Recognition of a bacterial DUF1653 protein by a nanobody

A tryptophan, the only one in its chain, lies among tyrosines, histidines and basic side chains on the strands and loops of a bacterial DUF1653 domain-containing protein. This surface is the target, and the binder is a nanobody of 120 residues.

Target sequence: MTREIQLYSVYRHFKGNYYYVEDCATDSESGETVVIYRPLYGERRLWVRPLSMFLSAVDRQKYPHAEQEYRFEQIDL

Starting nanobody: QVQLVESGGGLVQAGGSLRLSCAASGFTVSFYYMAWYRQAPGKQRELVAAIRADGYAYYADFVKGRFTISRGNAKNTVYLQMNSLSVEDTAVYYCATDPLGDSPNGTEYWGQGTQVTVSS

The predicted pose of the binder on its target:
């Protein structure tokens, strides 16, 4: 089952920070879809990340006690 | 530039206590996942404790309630209080962080380590 990203939504990262997903775009050089999002902490500048990585599961070998399955999980408001 | 500096290691008798400190510069510790790792001679580096940005703390099973990770935000420092130490705790202890908060492979910053030696 393929996860889908929800634009204009807040996601919690498994390390305990929150991010707002603004949009998706196509990287004109690689052709990959990237997620455009911003941390809700610090300077709150825009960041990008490949969609596949944004939707990926937590690496359980590196983070064995993460309390969520995915690196980013949407928060229902 | 991100820097992590560990201190507080040393020689201690079994049953004793040490408090390790990780002073951070170049970022604010309260916003980031922070962790302590250790590596004994001939062994792989292993996670000891971690603290999430929201304050949730994780401990490896071998800690068995003996260690506590915490943050001192006023000093931009992460601590590891180690009690009831045994010879099996002898290792170099490293502080690590991911200041950007998110990477599949992690651009992690590491300190140089502080030696903890527990004598019987």

All structures and binding effects described here come from computation rather than measurement. Residues are numbered sequentially along each chain, not by an antibody convention, and CDR1, CDR2 and CDR3 are the nanobody's recognition loops. Each candidate is made from, and compared with, the best design so far, called the reference. The first reference is the starting nanobody, which has no reliably predicted position on the target.

1. The D54Y/Y56K/D102Y candidate is flagged as lower in predicted affinity. Tyrosines replace aspartates in CDR2 and CDR3, and lysine replaces a CDR2 tyrosine, making the binder more positive. That may suit a basic surface poorly, but neither design is placed securely enough to test the idea against contacts. The edits are dropped.

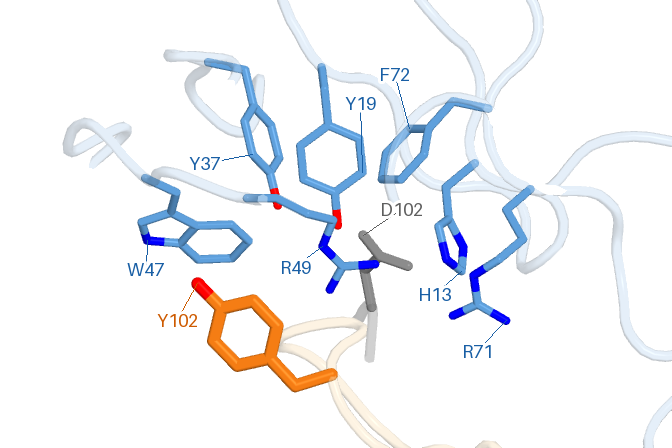
The D102Y edit, with the old side chain in gray, the new one in orange and target residues, including Tyr19, Trp47, Arg49 and Arg71, in blue. These views use one predicted model apiece and draw its polar contacts as dashes; only those that persist from model to model count as bonds in the text.

2. Taken on its own, D54Q is predicted to disfavor binding. Glutamine keeps this CDR2 position polar but lengthens the side chain and removes its charge. The result suggests that the aspartate is useful, although no dependable pose identifies a partner for it, and Asp54 stays.

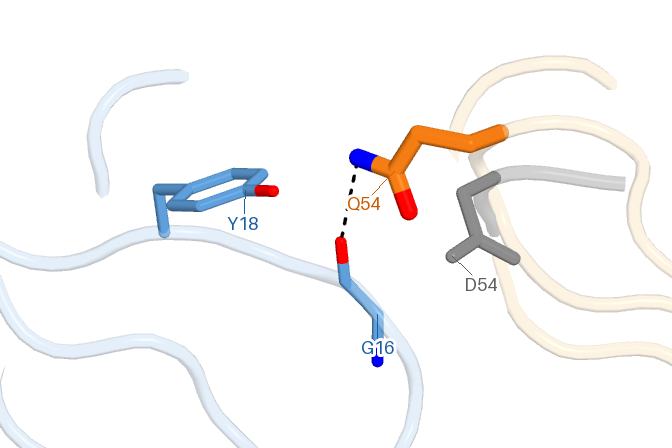
The D54Q edit with target Gly16 and Tyr18.

3. The expected effect of P104Q on affinity is negligible. Exchanging proline for glutamine should loosen the CDR3 backbone and add a hydrogen-bonding group, yet the nanobody's placement remains uncertain. The reference is unchanged.

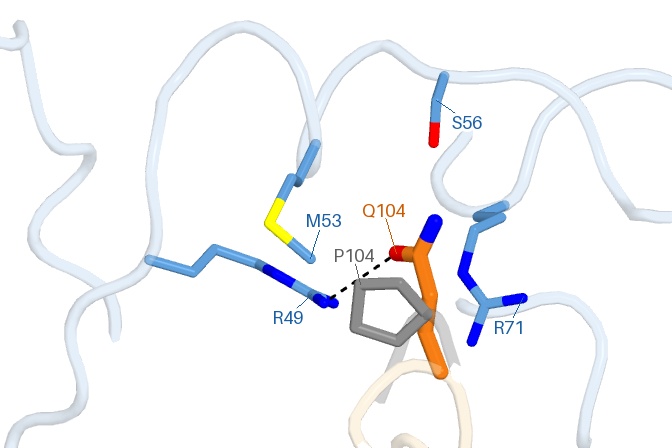
The P104Q edit with target Arg49, Met53, Ser56 and Arg71.

4. As for the Y33E/A53Q/G101Y variant, it is predicted to bind the target less well. CDR1 trades a ring for an acid, while small residues in CDR2 and CDR3 become larger. Without a trustworthy complex, the loss cannot be traced to any one loop, and none of the edits is kept.

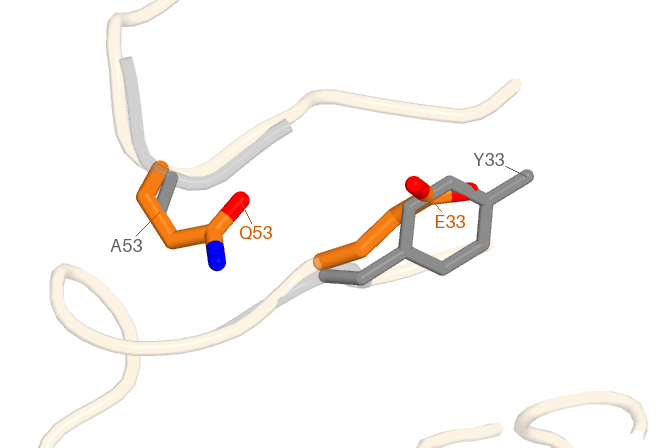
The A53Q and Y33E edits, with the old binder laid onto the new pose and no target residue near enough to draw.

5. Binding after L100I is computed to be about the same. The edit moves the branch point of a hydrophobic CDR3 side chain without altering its size. The binding geometry stays unresolved, and the reference keeps Leu100.

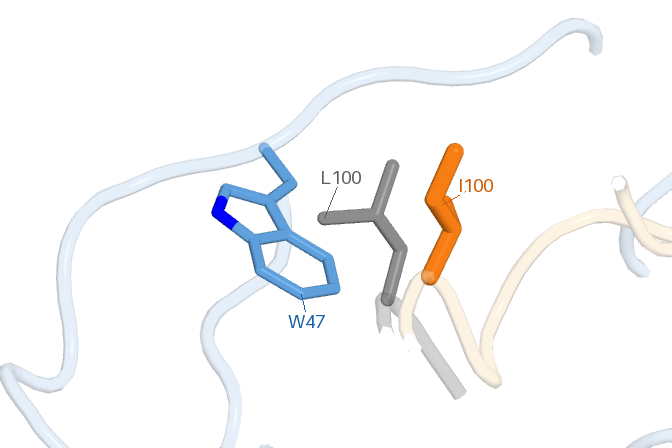
The L100I edit with target Trp47.

6. For D54Y/L100I/D102Y, predicted affinity is down. There is again no reliable pose, but this candidate shares both aspartate replacements with candidate 1, and L100I alone is neutral. Suspicion therefore falls on exchanging the acids for bulky rings, and the set is discarded.

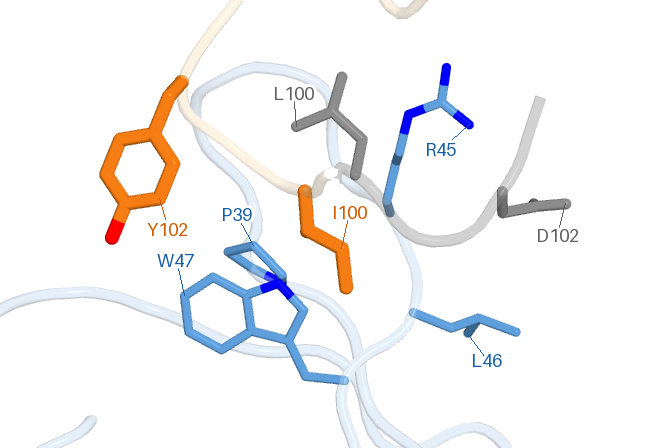
The D102Y and L100I edits with target Pro39, Arg45, Leu46 and Trp47, the old binder laid onto the new pose.

7. Taken as a set, Y32F/Y33F/Y56L appears to disfavor binding in the model. Two CDR1 tyrosines lose their hydroxyls, and one in CDR2 becomes aliphatic. These more hydrophobic loops find no settled position on the target, so no contact explains the decline. The starting design remains the reference.

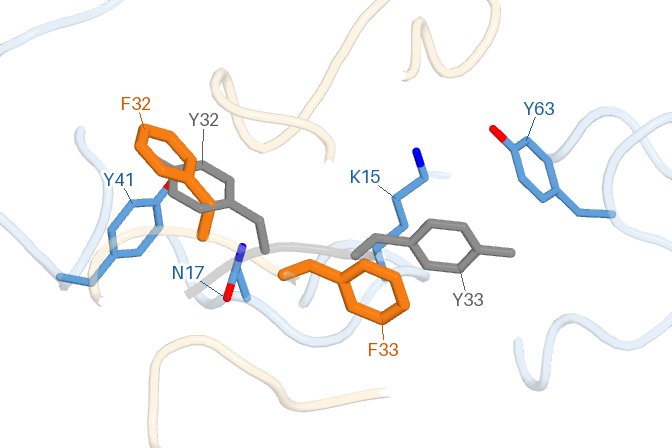
The Y33F and Y32F edits with target Lys15, Asn17, Tyr41 and Tyr63.

8. The predicted effect of A53T/G101Q/D102W on affinity is detrimental. All three edits add bulk, and CDR3 gives up both a flexible glycine and a negative charge. Crowding or the missing charge could be responsible, but the placement is too uncertain to say. The edits are not retained.

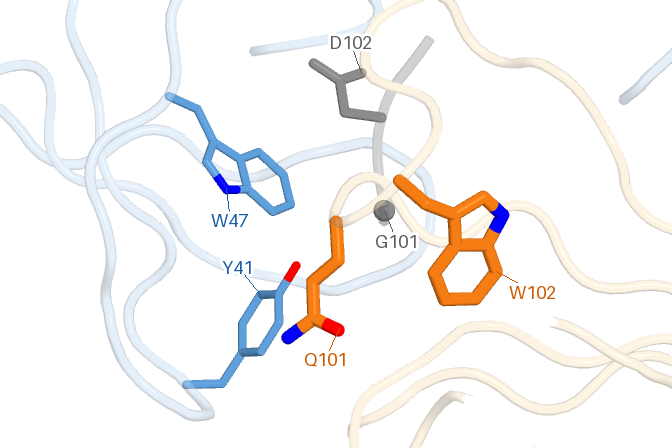
The D102W and G101Q edits with target Tyr41 and Trp47, the old binder laid onto the new pose.

9. The R52T/Y56R/Y59S variant is predicted to bind the target far better. With these CDR2 edits, a credible complex emerges. Binder Thr52 rests against target Lys15, while binder Arg56 forms a salt bridge with target Glu67 and lies against target Arg12 despite their like charges. Binder Ser59 makes no consistent contact. A plausible reading is that the long, positive Arg52 was ill suited to a place beside the target's lysine, though no edit is isolated here. This candidate becomes the reference.

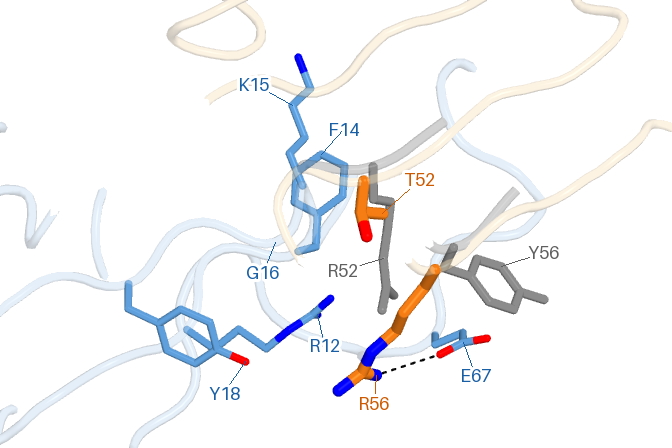
The R52T and Y56R edits with target residues including Arg12, Lys15 and Glu67.

10. Binding after D54E/R56S/G101A is predicted to be far weaker. Binder Glu54 preserves the aspartate's salt bridge to target Arg12 and hydrogen bond to target Tyr18, but loses the backbone hydrogen bond to target Gly16. Binder Ser56 keeps none of the arginine's contacts, and binder Tyr33 leaves target Tyr63. In CDR3, Ala101 gains a backbone hydrogen bond to target Arg49, and Ser103 and Pro104 meet target Trp47. These gains seem not to repay the losses in the other loops, and the reference stands.

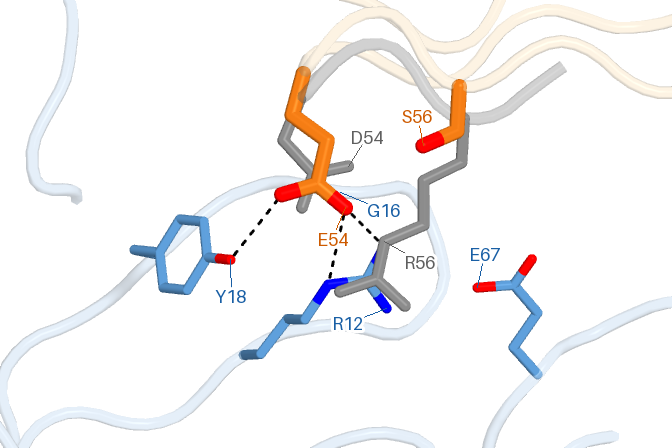
The D54E and R56S edits with target Arg12, Gly16, Tyr18 and Glu67.

11. For P104Y, predicted affinity is flat. The CDR3 proline has no lasting contact, whereas tyrosine lies against target Arg49, Met53 and Arg71 and hydrogen-bonds to target Ser56 and Arg71. The contacts alone do not explain why this brings no benefit; losing proline's rigidity may offset them. The edit is not carried forward.

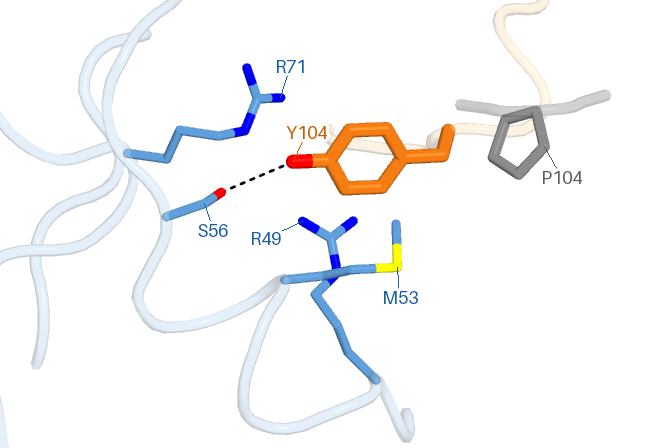
The P104Y edit with target Arg49, Met53, Ser56 and Arg71.

12. By itself, A53L is predicted to disfavor binding strongly. In the reference, Ala53 of CDR2 sits against target Gly16, and its backbone hydrogen-bonds to that of target Lys15. With leucine, the nanobody can no longer be placed reliably. Where two main chains approach this closely, there is probably no room for a large branched side chain. Alanine is retained.

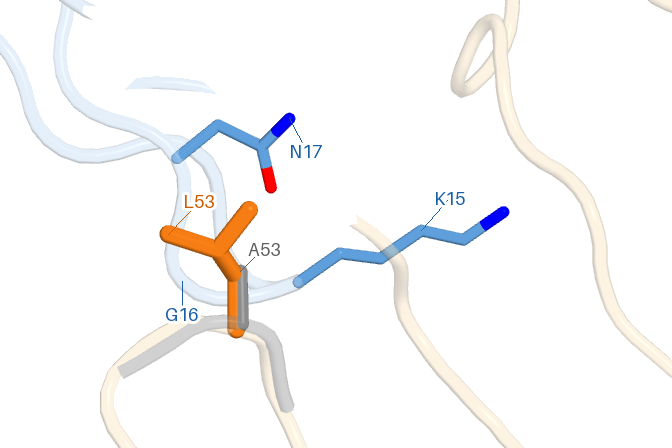
The A53L edit with target Lys15, Gly16 and Asn17.

13. No appreciable effect on affinity is expected from F31Y. Either ring at this CDR1 position lies against target Tyr41, and the backbone hydrogen bond to target Asn17 persists. Tyrosine also reaches target Gly42, apparently to little purpose, so the binder keeps Phe31.

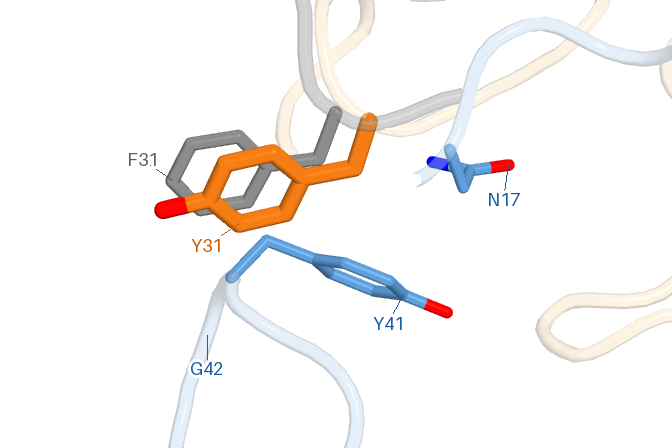
The F31Y edit with target Asn17, Tyr41 and Gly42.

14. As for the A53S/R56Y/Y58T variant, it is modelled as binding far worse. Binder Ser53 keeps the backbone bond to target Lys15 and replaces alanine's packing with hydrogen bonds to target Gly16 and Asn17. Binder Tyr56 touches target Glu67 but cannot form a salt bridge, and the contact with target Arg12 is gone. Binder Thr58 only grazes target His65 and Glu67, where tyrosine had packed. The new hydrogen bonds evidently do not rescue this CDR2, although no single edit can be blamed. All three are dropped.

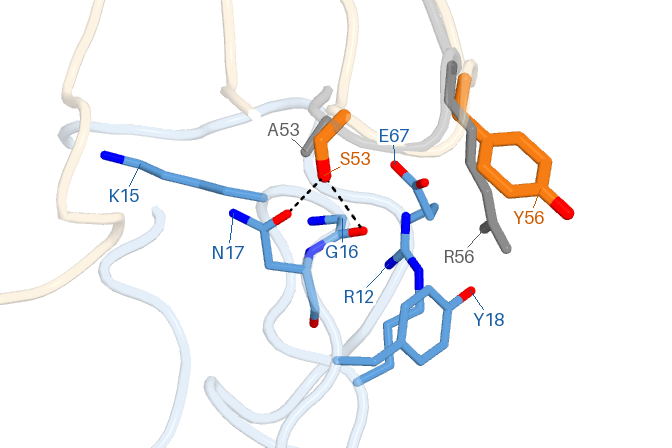
The A53S and R56Y edits with target residues including Arg12, Lys15, Gly16, Asn17 and Glu67.

15. Binding after D98Q/L100I/G101Y is predicted to be much the same. In CDR3, Gln98 offers target Lys15 a hydrogen bond in place of a salt bridge and gives up the bond to target Tyr63. Binder Ile100 loses leucine's faint contact with target Trp47, against which binder Tyr101 now rests. Meanwhile binder Asp102 gains a salt bridge to target Lys15, so one acid may be standing in for another. The reference is unchanged.

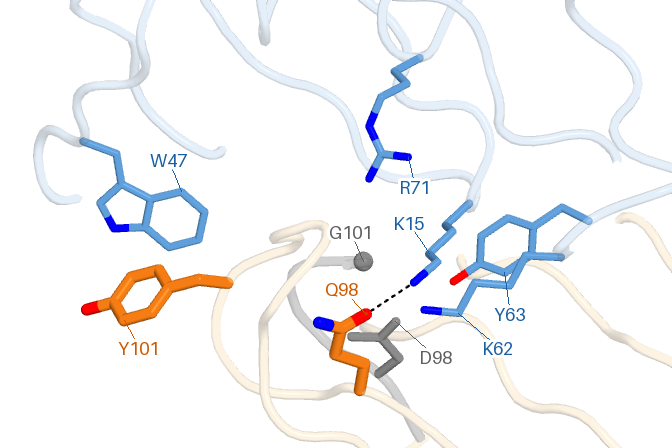
The D98Q and G101Y edits with target residues including Lys15, Trp47 and Tyr63.

16. For Y58S, predicted affinity is up. The CDR2 ring that lay against target His65 and Glu67 gives way to a small side chain that hydrogen-bonds to that histidine. Binder Thr52 gains a hydrogen bond to target Arg12, and binder Gly101 a backbone hydrogen bond to target Asn17, while binder Arg56 loses its salt bridge to target Glu67. Removing the ring may let the loops settle more favorably, at a gain that outweighs the lost ion pair. This candidate becomes the reference.

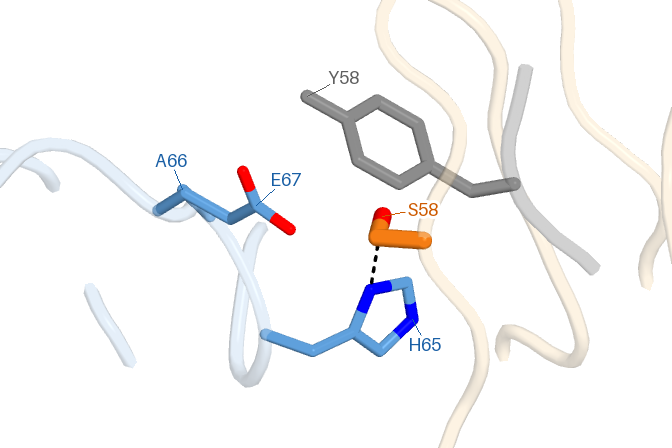
The Y58S edit with target His65, Ala66 and Glu67.

17. Taken alone on the new reference, P104Y is predicted to disfavor binding. This time the tyrosine only brushes target Arg49. Binder Asp98 loses its hydrogen bond and packing with target Tyr63, and binder Leu100 parts from target Tyr41, although binder Arg56 regains its bridge to target Glu67. An edit that was neutral in candidate 11 thus seems to disturb the rest of CDR3 in this setting. Proline stays.

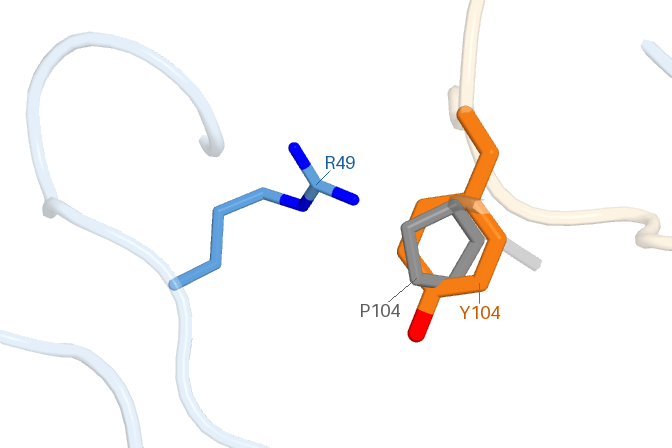
The P104Y edit with target Arg49.

18. The computed effect of S59Q on affinity is essentially nil. Serine and glutamine alike make only glancing contact with target His65, which suggests that this CDR2 position lies at the rim of the interface. The reference keeps Ser59.

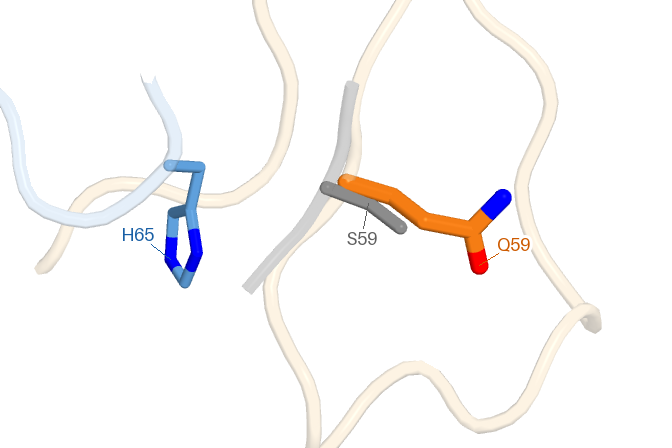
The S59Q edit with target His65.

19. The D54F variant is predicted to bind the target far worse. Binder Asp54 forms a salt bridge with target Arg12, fits against target Gly16 and Tyr18, and hydrogen-bonds to the latter. Phenylalanine can supply neither polar interaction, and the complex loses its defined pose. Together with candidate 2, this suggests that the position needs its carboxylate. The edit is rejected.

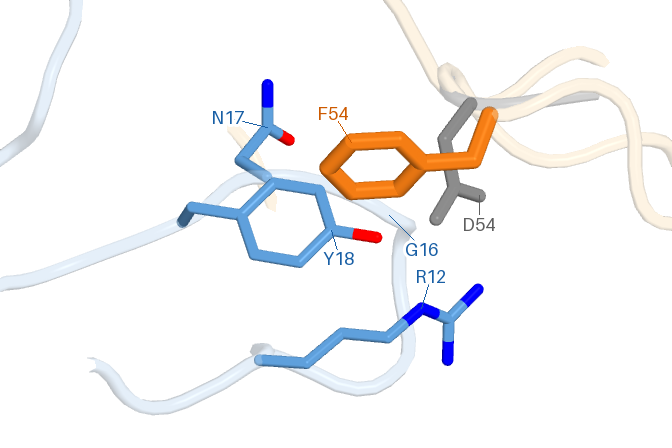
The D54F edit with target Arg12, Gly16, Asn17 and Tyr18, the variant laid onto the earlier design's pose.

The best design overall is candidate 16, which carries R52T/Y56R/Y58S/Y59S, all in CDR2. It is predicted to bind far better than the starting nanobody, and its interface is modelled with moderate confidence.

Final nanobody: QVQLVESGGGLVQAGGSLRLSCAASGFTVSFYYMAWYRQAPGKQRELVAAITADGRASSADFVKGRFTISRGNAKNTVYLQMNSLSVEDTAVYYCATDPLGDSPNGTEYWGQGTQVTVSS

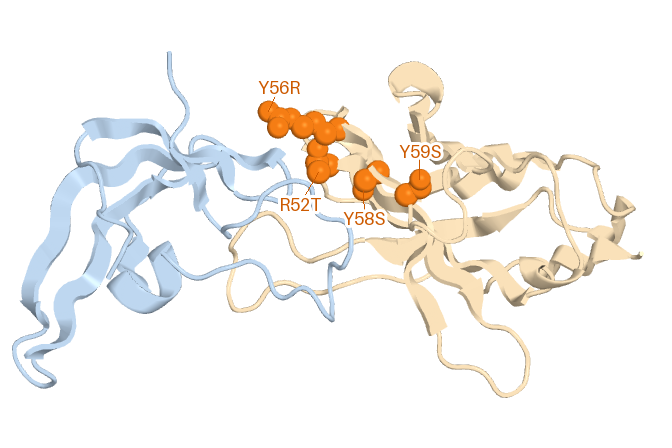
The whole final complex, with the target in pale blue, the binder in pale orange and the side chains that differ from the start as orange spheres.

The predictions favor a binder whose CDR2 fits closely against the target segment from Arg12 to Tyr18. On the binder, this means a compact threonine at 52 beside target Arg12 and Lys15, an alanine at 53 where the backbones meet, and an aspartate at 54 for target Arg12 and Tyr18. At 58, serine bonded to target His65 is preferred to tyrosine. Arginine at 56 is the best-supported choice, although it is never varied alone and its salt bridge appears dispensable.

The other loops complete the modelled interface with their original residues. Acids in CDR3 answer the target's positive charges: binder Asp98 pairs with target Lys15, and binder Asp102 with target Arg49 and Arg71 while hydrogen-bonding to target Tyr37. Aromatic and aliphatic side chains supply packing, with binder Tyr33 against target Lys15 and Tyr63, binder Leu100 against target Tyr41, and framework Leu47 against target Pro64 and His65.

The predictions argue against bulk at binder position 53, removal of the acid at 54 and, less certainly because those edits never come alone, aromatic rings at 102. Tyrosine at 104 is neutral at best, and the candidates that gain contact with the target's conspicuous Trp47 show no predicted improvement. What this target appears to reward is a close fit by small side chains, with acids placed opposite its basic residues.